Predicted effects of successive substitutions in a minibinder against a phage integrase SAM-like domain

A leucine at the very end of a helix, directly after a glutamate, gives this target site its most distinctive feature: a greasy side chain next to a negative charge. It belongs to the N-terminal phage integrase SAM-like domain-containing protein from Streptomyces. The binder was a minibinder of 91 residues. Nothing here was tested in the laboratory; the structures and every effect on binding are a model's predictions.

Target sequence: MRAGVDDGTYVNPKAGAIRVSELVTLWLDGQTFDNRRTYQRHEQRIRLHVVPTPLGKMRVKDVSASALRDWLRGQRELLEDSTLRLVFNNLQSAFDLAVDDELIRKNPCHLRAV

Starting design: QFERQIDDIFDEIDNRPNASDAAFQRMINNFSGWLLMEIEDALEDFRREHGDSEAARREEERLRREGERYAREMRRRLEEKLEERRRRNAQ

Structure prediction before any mutation:
């Protein structure tokens, strides 16, 4: 008997509440980069500047324009503008994946006030 | 497992002279909160695998105490590193 086969009564606590940190990690694992150094740089920036932040802890469906603005404001104090733009583009691509996977209807990174 | 992230934060504190100490304190606060959340997720996995017998509940509580002690020590190390930076910058 395999663990977790009991349908209807077993709920993976993460299945209905995917967090931004989990989404962006899934997105990263699916990307193809030109070389290992480029991958490692993207991975490090996500691990340091998205995953452990209040934004990273939010459920994907709960992310708002104000949450993204708060994240941008906080990270701008640590990151140069060009680097921050690259991390934001990664977030935007990760949220596009969430729309494609029907986890949310709209990508919050496309909101006008972001 | 988390040691790589701690090493990377040490490097950021040493190698970003233009970032404020307050920004690094927020980075430490965020990391600490995330680490505690990861510990709780691991404890949920333990409960799922081992059920809720009396022995399992005692072992879960022991693991919780160990995880929380670990998180406090990691926070202490990071804050000491930031305090070293503050002293250097005050001169």
């Amino acid at each position: 008997m395999r663990a977790g086969v009991d349908d209807g009564t077993y709920v993976n606590p993460k299945a209905g509440a995917i967090r931004v940190s989990e989404l962006v990690t899934l997105w990263l694992d699916g990307q193809t980069f030109d070389n290992r150094r480029t991958y490692q740089r993207h991975e490090q920036r996500i691990r340091l500047h998205v995953v452990p932040t209040p934004l990273g802890k939010m459920r994907v469906k709960d992310v708002s324009a104000s949450a993204l603005r708060d994240w941008l404001r906080g990270q701008r104090e640590l990151l140069e503008d060009s680097t921050l733009r690259l991390v934001f583009n990664n977030l935007q691509s990760a949220f596009d994946l969430a729309v494609d996977d029907e986890l949310i209807r709209k990508n919050p990174c496309h909101l006008r006030a972001v | 497992q988390f040691e790589r992230q701690i090493d990377d934060i040490f490097d950021e504190i040493d190698n970003r002279p233009n970032a404020s100490d307050a920004a690094f304190q927020r980075m430490i606060n965020n990391f600490s909160g995330w680490l505690l959340m990861e510990i709780e997720d691991a404890l949920e996995d333990f409960r799922r695998e081992h059920g809720d017998s009396e022995a399992a509940r005692r072992e879960e509580e022991r693991l919780r105490r160990e995880g929380e002690r670990y998180a406090r020590e990691m926070r202490r190390r990071l804050e000491e590193k930031l305090e070293e930076r503050r002293r250097r910058n005050a001169q």

The leucine is L78 of the target, and its neighbour is E77. In the starting model, A19, A23, F24 and M27 of the binder lay against L78, while R16 hydrogen-bonded to its backbone and R26 formed a salt bridge with E77. The binder's first helix ran along a second target helix, where R4 paired with E43, D8 paired with R47 and hydrogen-bonded to Q44, and E12 rested on L48. Further along the binder's second helix, N30 touched T53 and P54, W34 covered V51 and P52, and M37 lay against R19 and K57. In each trial, substitutions were made in the current lead, which was at first this starting design.

Trial 1 combined A19L/W34F. The interface with the target after A19L/W34F was plausibly less stable, and the starting design remained the current lead. A19, in the loop between the helices, had touched L78, and W34 had covered V51 and P52. The model gave no reliable placement for the variant, so its new contacts are unknown. Phenylalanine is smaller than tryptophan and may have covered the V51/P52 surface less well, but the trial cannot separate that from the effect of leucine at position 19.

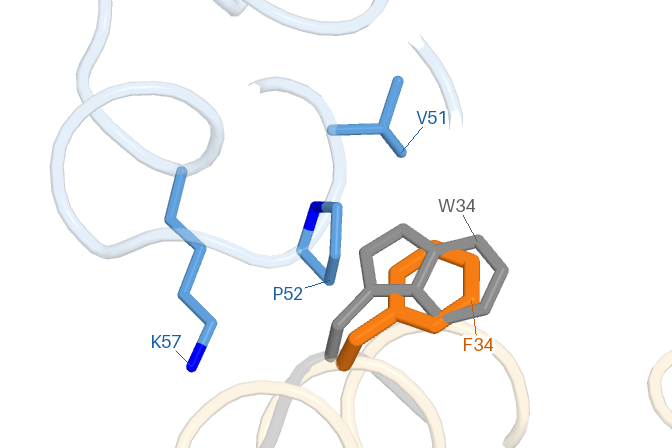
W34F in the binder, laid onto the earlier design's pose, with target residues V51, P52 and K57. Only one of the repeated predictions is pictured each time, with dashes for its possible hydrogen bonds; only those that persist from model to model count as bonds in the text.

Trial 2 tested Q5V. Against the target, Q5V was predicted to make for an unchanged binder, and it was not carried forward. Position 5 lies near the start of the first helix, where glutamine had rested on the target's R47. Valine rested on the same residue and reached nothing new. The polar end of the glutamine therefore probably contributed little, since losing it cost nothing visible.

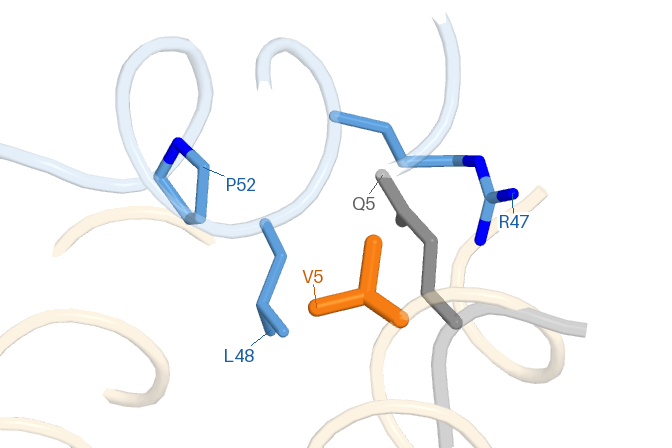
Q5V in the binder, with target residues R47, L48 and P52.

Trial 3 tested N30T. The complex between the target and the N30T variant was predicted to bind less tightly than the current lead, which stayed in place. N30, on the second helix, had lain against T53 and P54 of the target. The variant could not be placed reliably. Threonine is shorter than asparagine, so it may have filled the space beside the proline less completely.

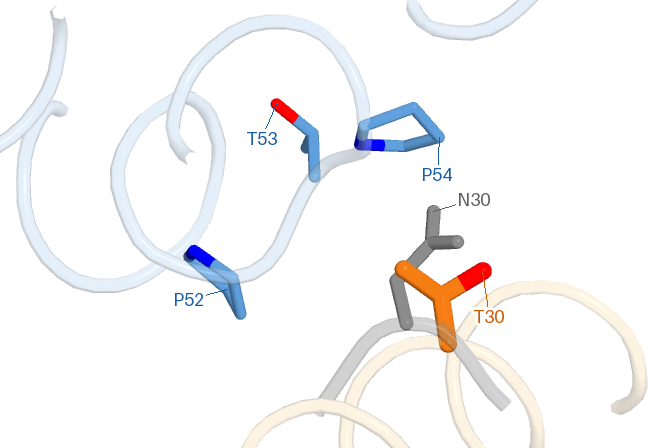
N30T in the binder, with target residues P52, T53 and P54.

Trial 4 tested A19V. The A19V variant of the binder gained affinity by a large margin in the model's ranking, and it became the current lead. Both alanine and valine touched L78, so the partner did not change. Valine simply offers more nonpolar surface to a nonpolar leucine, which is the likely reason for the gain. It came even though the neighbouring A23 no longer touched L78.

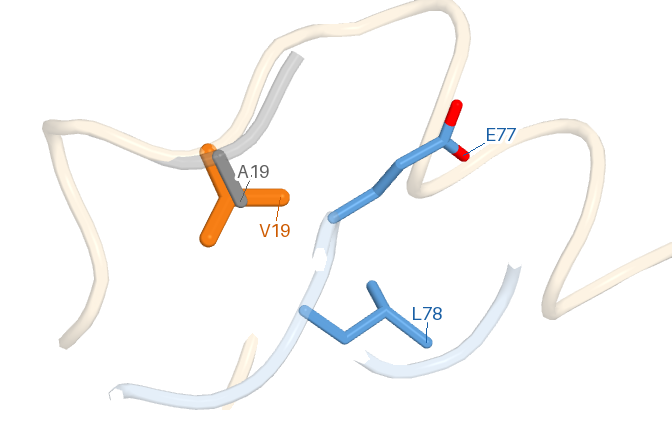
A19V in the binder, with target residues E77 and L78.

Trial 5 combined R16W/A23F in the A19V design. The variant's engagement with the target likely faded, and by a large margin, so the A19V design stayed in the lead. R16 had hydrogen-bonded to the backbone of L78, and A23 now lay against E77. Neither replacement could be placed with confidence. Tryptophan lacks arginine's charge, and phenylalanine is far bulkier than alanine, so either change could have disturbed this end of the site; the trial does not show which one did.

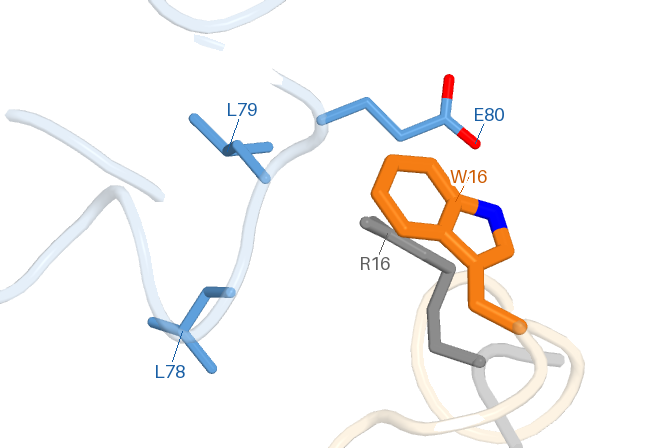
R16W in the binder, laid onto the earlier design's pose, with target residues L78, L79 and E80.

Trial 6 tested F24E. Binding with F24E worsened greatly, according to the prediction, and the substitution was dropped. F24 had set its aromatic ring against L78. Glutamate puts a negative charge where a nonpolar side chain had met another, and E77 close by is negative as well. That mismatch probably explains the loss, although no dependable pose was available to show it.

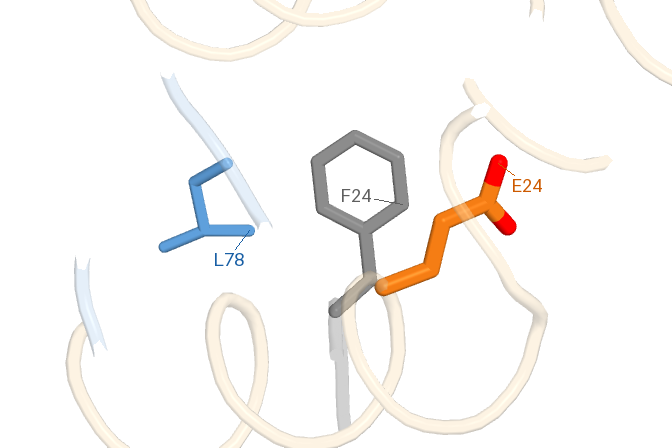
F24E in the binder, with target residue L78.

Trial 7 tested D8H. The interface with the target after D8H was plausibly much less stable, and the current lead was kept. D8 had done several jobs on the first helix: a salt bridge with R47, a hydrogen bond to Q44, and contact with Q44 and L48. Histidine lacks aspartate's full negative charge, so the pairing with the positive R47 was probably lost. The variant's own contacts could not be modelled with confidence.

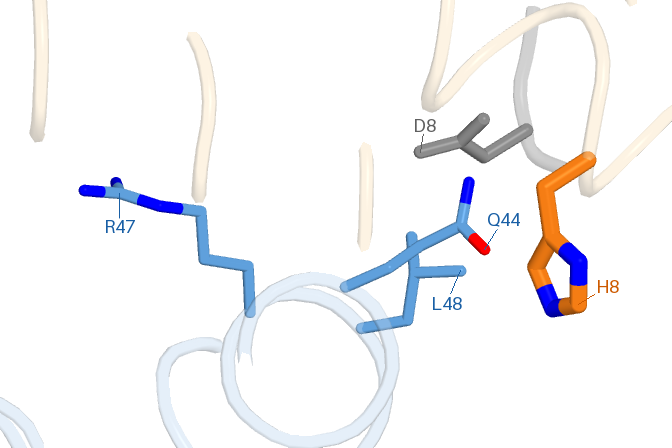
D8H in the binder, with target residues Q44, R47 and L48.

Trial 8 combined R4K/F24K. Against the target, R4K/F24K was predicted to make for a much worse binder, and the lead did not change. R4 had bridged to E43 while lying close to R47, a residue of like charge. Lysine keeps the positive charge at position 4, whereas at position 24 it replaces an aromatic ring on L78 with a charged chain. The second change looks the more disruptive, but the two were not tested apart and no reliable pose was obtained.

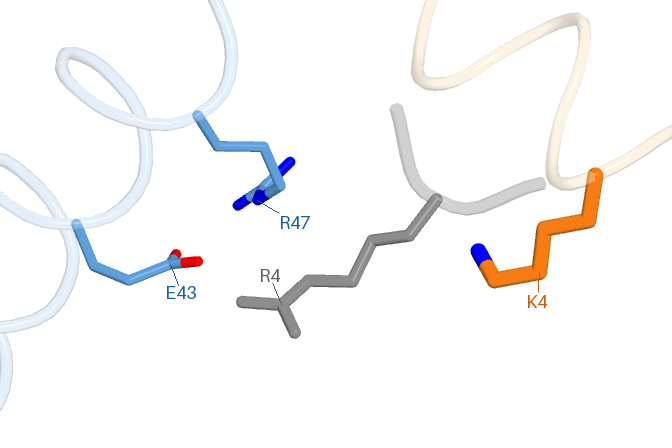
R4K in the binder, laid onto the earlier design's pose, with target residues E43 and R47.

Trial 9 combined R16I/W34I. The complex between the target and the R16I/W34I variant was predicted to bind far less tightly than the current lead, which was retained. R16 had held the backbone of L78 through a hydrogen bond, and W34 had covered V51, P52 and K57. Isoleucine cannot make arginine's hydrogen bond, and it is much smaller than tryptophan. Both losses are plausible causes, and the model offered no trustworthy pose to decide between them.

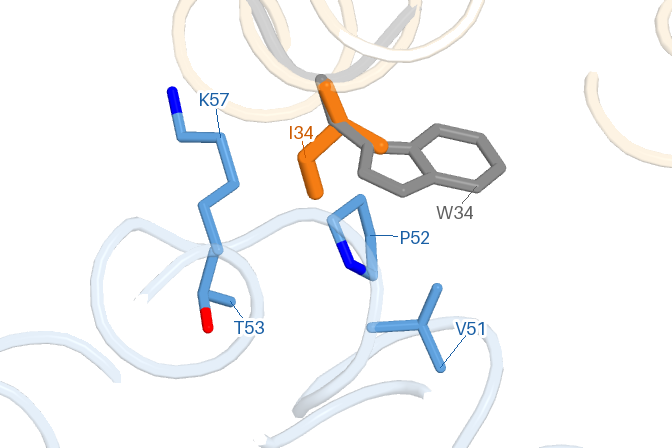
W34I in the binder, laid onto the earlier design's pose, with target residues V51, P52, T53 and K57.

Trial 10 tested I9W. The I9W variant of the binder lost affinity by a large margin in the prediction, and it was set aside. I9, on the first helix, had made only slight contact with L48. Tryptophan touched L48, H49 and L78, yet M27 lost its contact with L48. The bulky ring may have crowded a space that was already filled, so that its additional contacts did not pay for the disturbance.

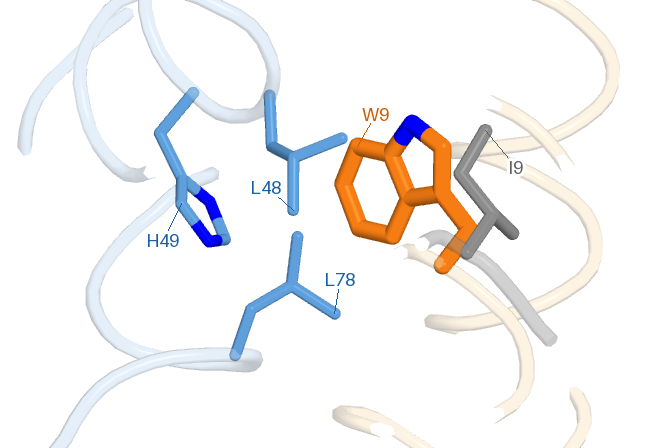
I9W in the binder, with target residues L48, H49 and L78.

Trial 11 combined E12I/N30Q. The variant's engagement with the target likely remained steady, and the lead was unchanged. E12 had rested on L48, which isoleucine only grazed. At position 30, glutamine kept the contact with P54 that asparagine had made in this lead. Glutamine is the longer side chain but still polar, which may be why it could stay beside the proline. Since the two changes came together, a small gain from one could have hidden a small loss from the other.

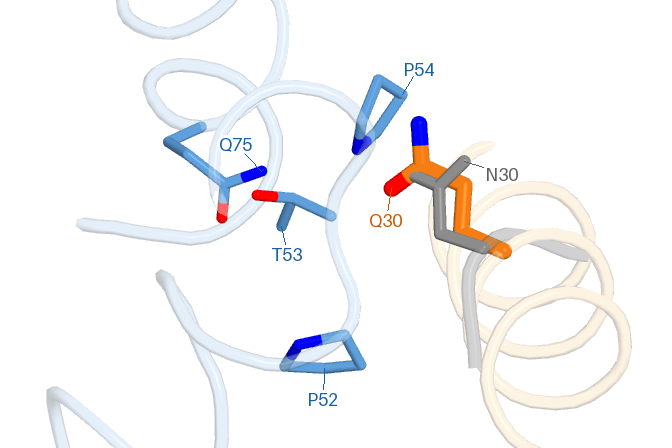
N30Q in the binder, with target residues P52, T53, P54 and Q75.

Trial 12 combined D8T/W34M. Binding with D8T/W34M was predicted to worsen greatly, and neither substitution was kept. D8 had its salt bridge with R47 and its hydrogen bond to Q44, and W34 its broad contact with V51, P52 and K57. Threonine is uncharged and cannot form the salt bridge; methionine is nonpolar but has no aromatic ring. The share of each in the loss is unknown, as no secure pose emerged.

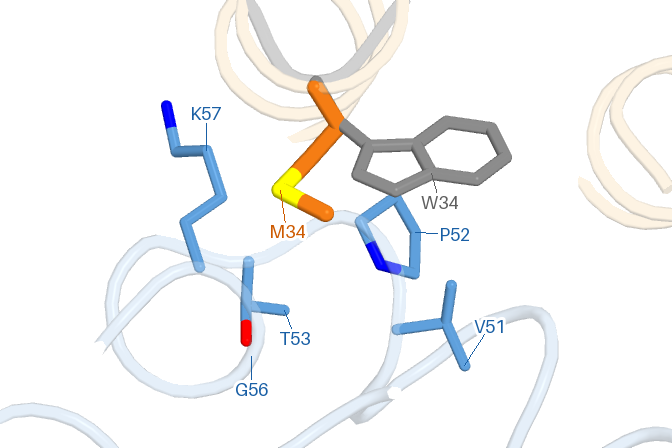
W34M in the binder, laid onto the earlier design's pose, with target residues V51, P52, T53, G56 and K57.

Trial 13 combined Q5F/M37F. The interface with the target after Q5F/M37F was plausibly far more stable, and this variant became the current lead. F5 kept the contact with R47 and added V51 and P52. F37 touched R19 and K57, just as M37 had. The larger nonpolar surface at position 5 is a likely contributor, but the part played by position 37 was not isolated. The gain came despite the loss of a salt bridge between the binder's D41 and the target's R19.

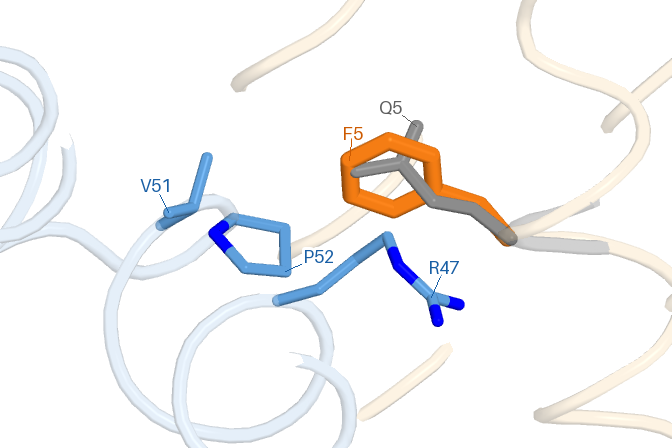
Q5F in the binder, with target residues R47, V51 and P52.

Trial 14 combined A23D/W34D. Against the target, A23D/W34D was predicted to make for a much worse binder, and the lead stood. A23 had lain against E77, and W34 against V51 and P52. Aspartate at position 23 would bring a negative charge towards a negative glutamate, and at position 34 it would replace a large aromatic surface with a small charged one. Both changes look unfavourable, though the variant had no confident pose and the effects remain combined.

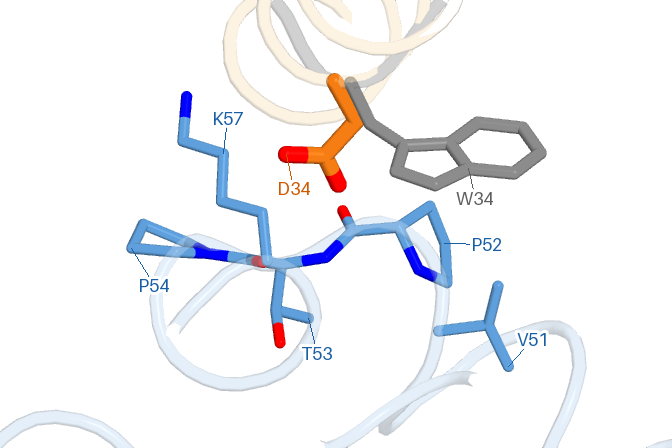
W34D in the binder, laid onto the earlier design's pose, with target residues V51, P52, T53, P54 and K57.

Trial 15 combined F5I/G33D. The complex between the target and the F5I/G33D variant was predicted to bind more tightly than the current lead, and it took over that place. I5 still touched R47 and P52 but no longer V51. D33, like G33 before it, came only marginally close to K57. Elsewhere, W34 gained a hydrogen bond to the backbone of V51, and D41 a salt bridge with K14. These new polar contacts may account for the improvement, but which substitution brought them about is unresolved.

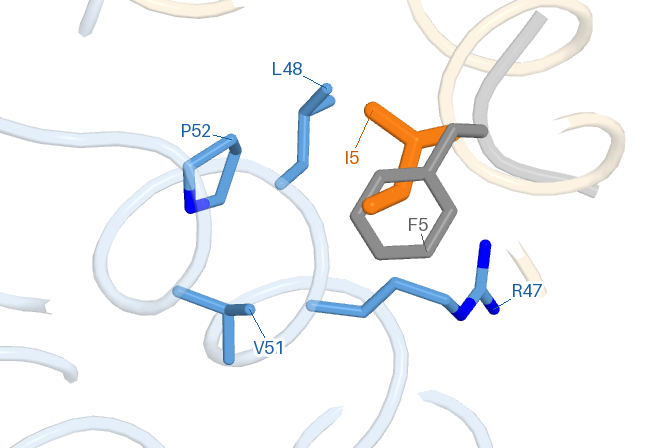
F5I in the binder, with target residues R47, L48, V51 and P52.

Trial 16 tested V19I. The V19I variant of the binder kept its affinity, as far as the model could tell, and valine was retained. Isoleucine touched L78 as valine had. F24, however, lost its contact with L78, and D41 its salt bridge with K14. The slightly larger side chain probably offered L78 nothing that valine did not already supply.

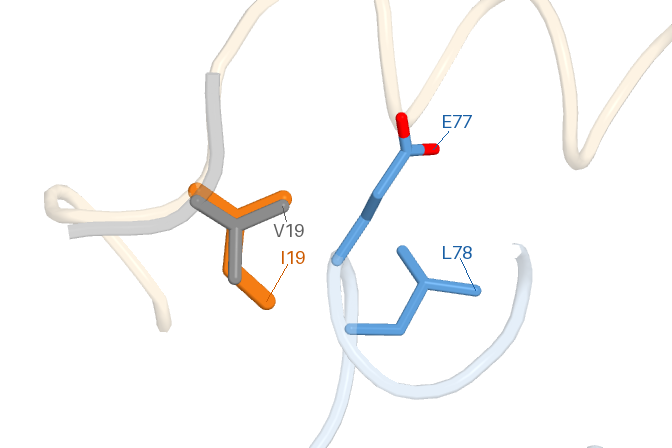
V19I in the binder, with target residues E77 and L78.

Trial 17 tested D45N. The D45N variant's engagement with the target likely remained steady, and the lead was not replaced. D45, towards the end of the second helix, had only just reached K14, and N45 made no lasting contact. Removing a negative charge near a lysine might have been expected to cost something, but the original contact was probably too slight to matter. F31 also gained a contact with P52.

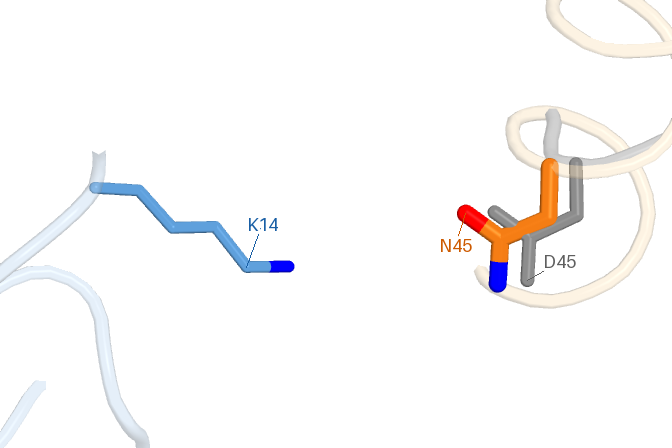
D45N in the binder, with target residue K14.

Trial 18 combined E12P/D33L. Binding with E12P/D33L was predicted to worsen greatly, and the current lead was kept. E12 had rested on L48, and D33 had been only marginally near K57. Proline fits poorly within a helix, so it may have disturbed the first helix itself. Leucine also removed the negative charge at position 33, and without a reliable pose the two effects cannot be separated.

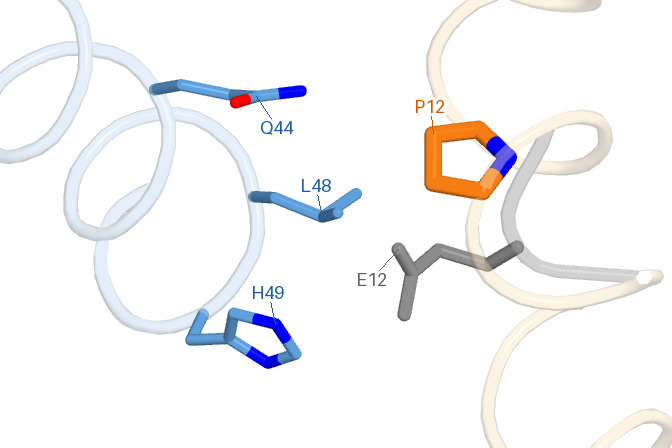
E12P in the binder, laid onto the earlier design's pose, with target residues Q44, L48 and H49.

Trial 19 combined D8N/A23E. The interface with the target after D8N/A23E was plausibly much less stable, and the lead was unchanged. Asparagine is close to aspartate in size but uncharged, so it could not keep the salt bridge with R47. Glutamate at position 23 would add a negative charge beside E77. Either could have contributed, and the pose was too uncertain to say more.

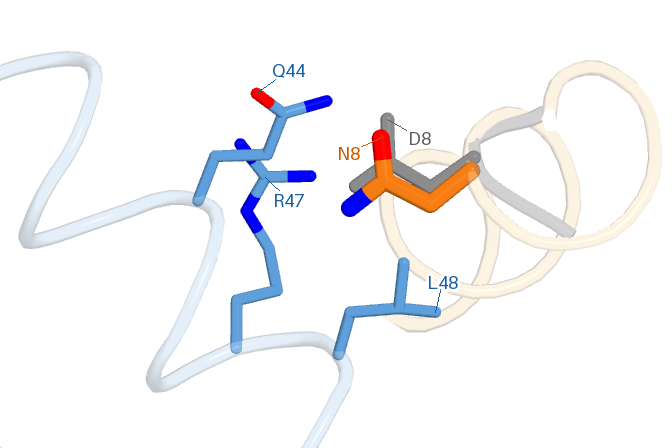
D8N in the binder, laid onto the earlier design's pose, with target residues Q44, R47 and L48.

The best design overall was therefore the one from trial 15, which differs from the start by Q5I, A19V, G33D and M37F and was predicted to bind far more tightly.

Final design: QFERIIDDIFDEIDNRPNVSDAAFQRMINNFSDWLLFEIEDALEDFRREHGDSEAARREEERLRREGERYAREMRRRLEEKLEERRRRNAQ

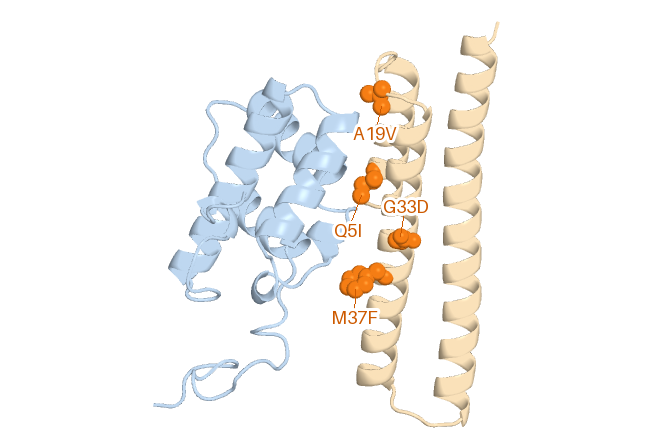
The whole final complex, with the target in pale blue, the binder in pale orange and the side chains that differ from the start as orange spheres.

Taken together, the predictions favor a binder that meets L78 with nonpolar side chains. Position 19 did best with valine; isoleucine merely matched it, and leucine was tried only alongside W34F. Position 24 favored phenylalanine, and a charge there is best avoided. Position 8 favored aspartate, facing R47 and Q44: histidine alone was costly, and threonine and asparagine appeared only in poor pairs. Position 9 should not be filled with tryptophan. Position 5 tolerated valine, while phenylalanine and isoleucine both appeared in improved pairs, so a nonpolar side chain against R47 and P52 seems suitable. Position 30 favored asparagine over threonine, and glutamine was tolerated alongside E12I.

Other lessons are less certain because the substitutions came in pairs. Every replacement of W34 accompanied a loss, which supports keeping tryptophan over V51 and P52 without proving it. The same caution applies to keeping R16 at the backbone of L78, a small residue at position 23 beside E77, and no proline at position 12. Phenylalanine at position 37 and aspartate at position 33 belong to the best design, but their separate value is unknown.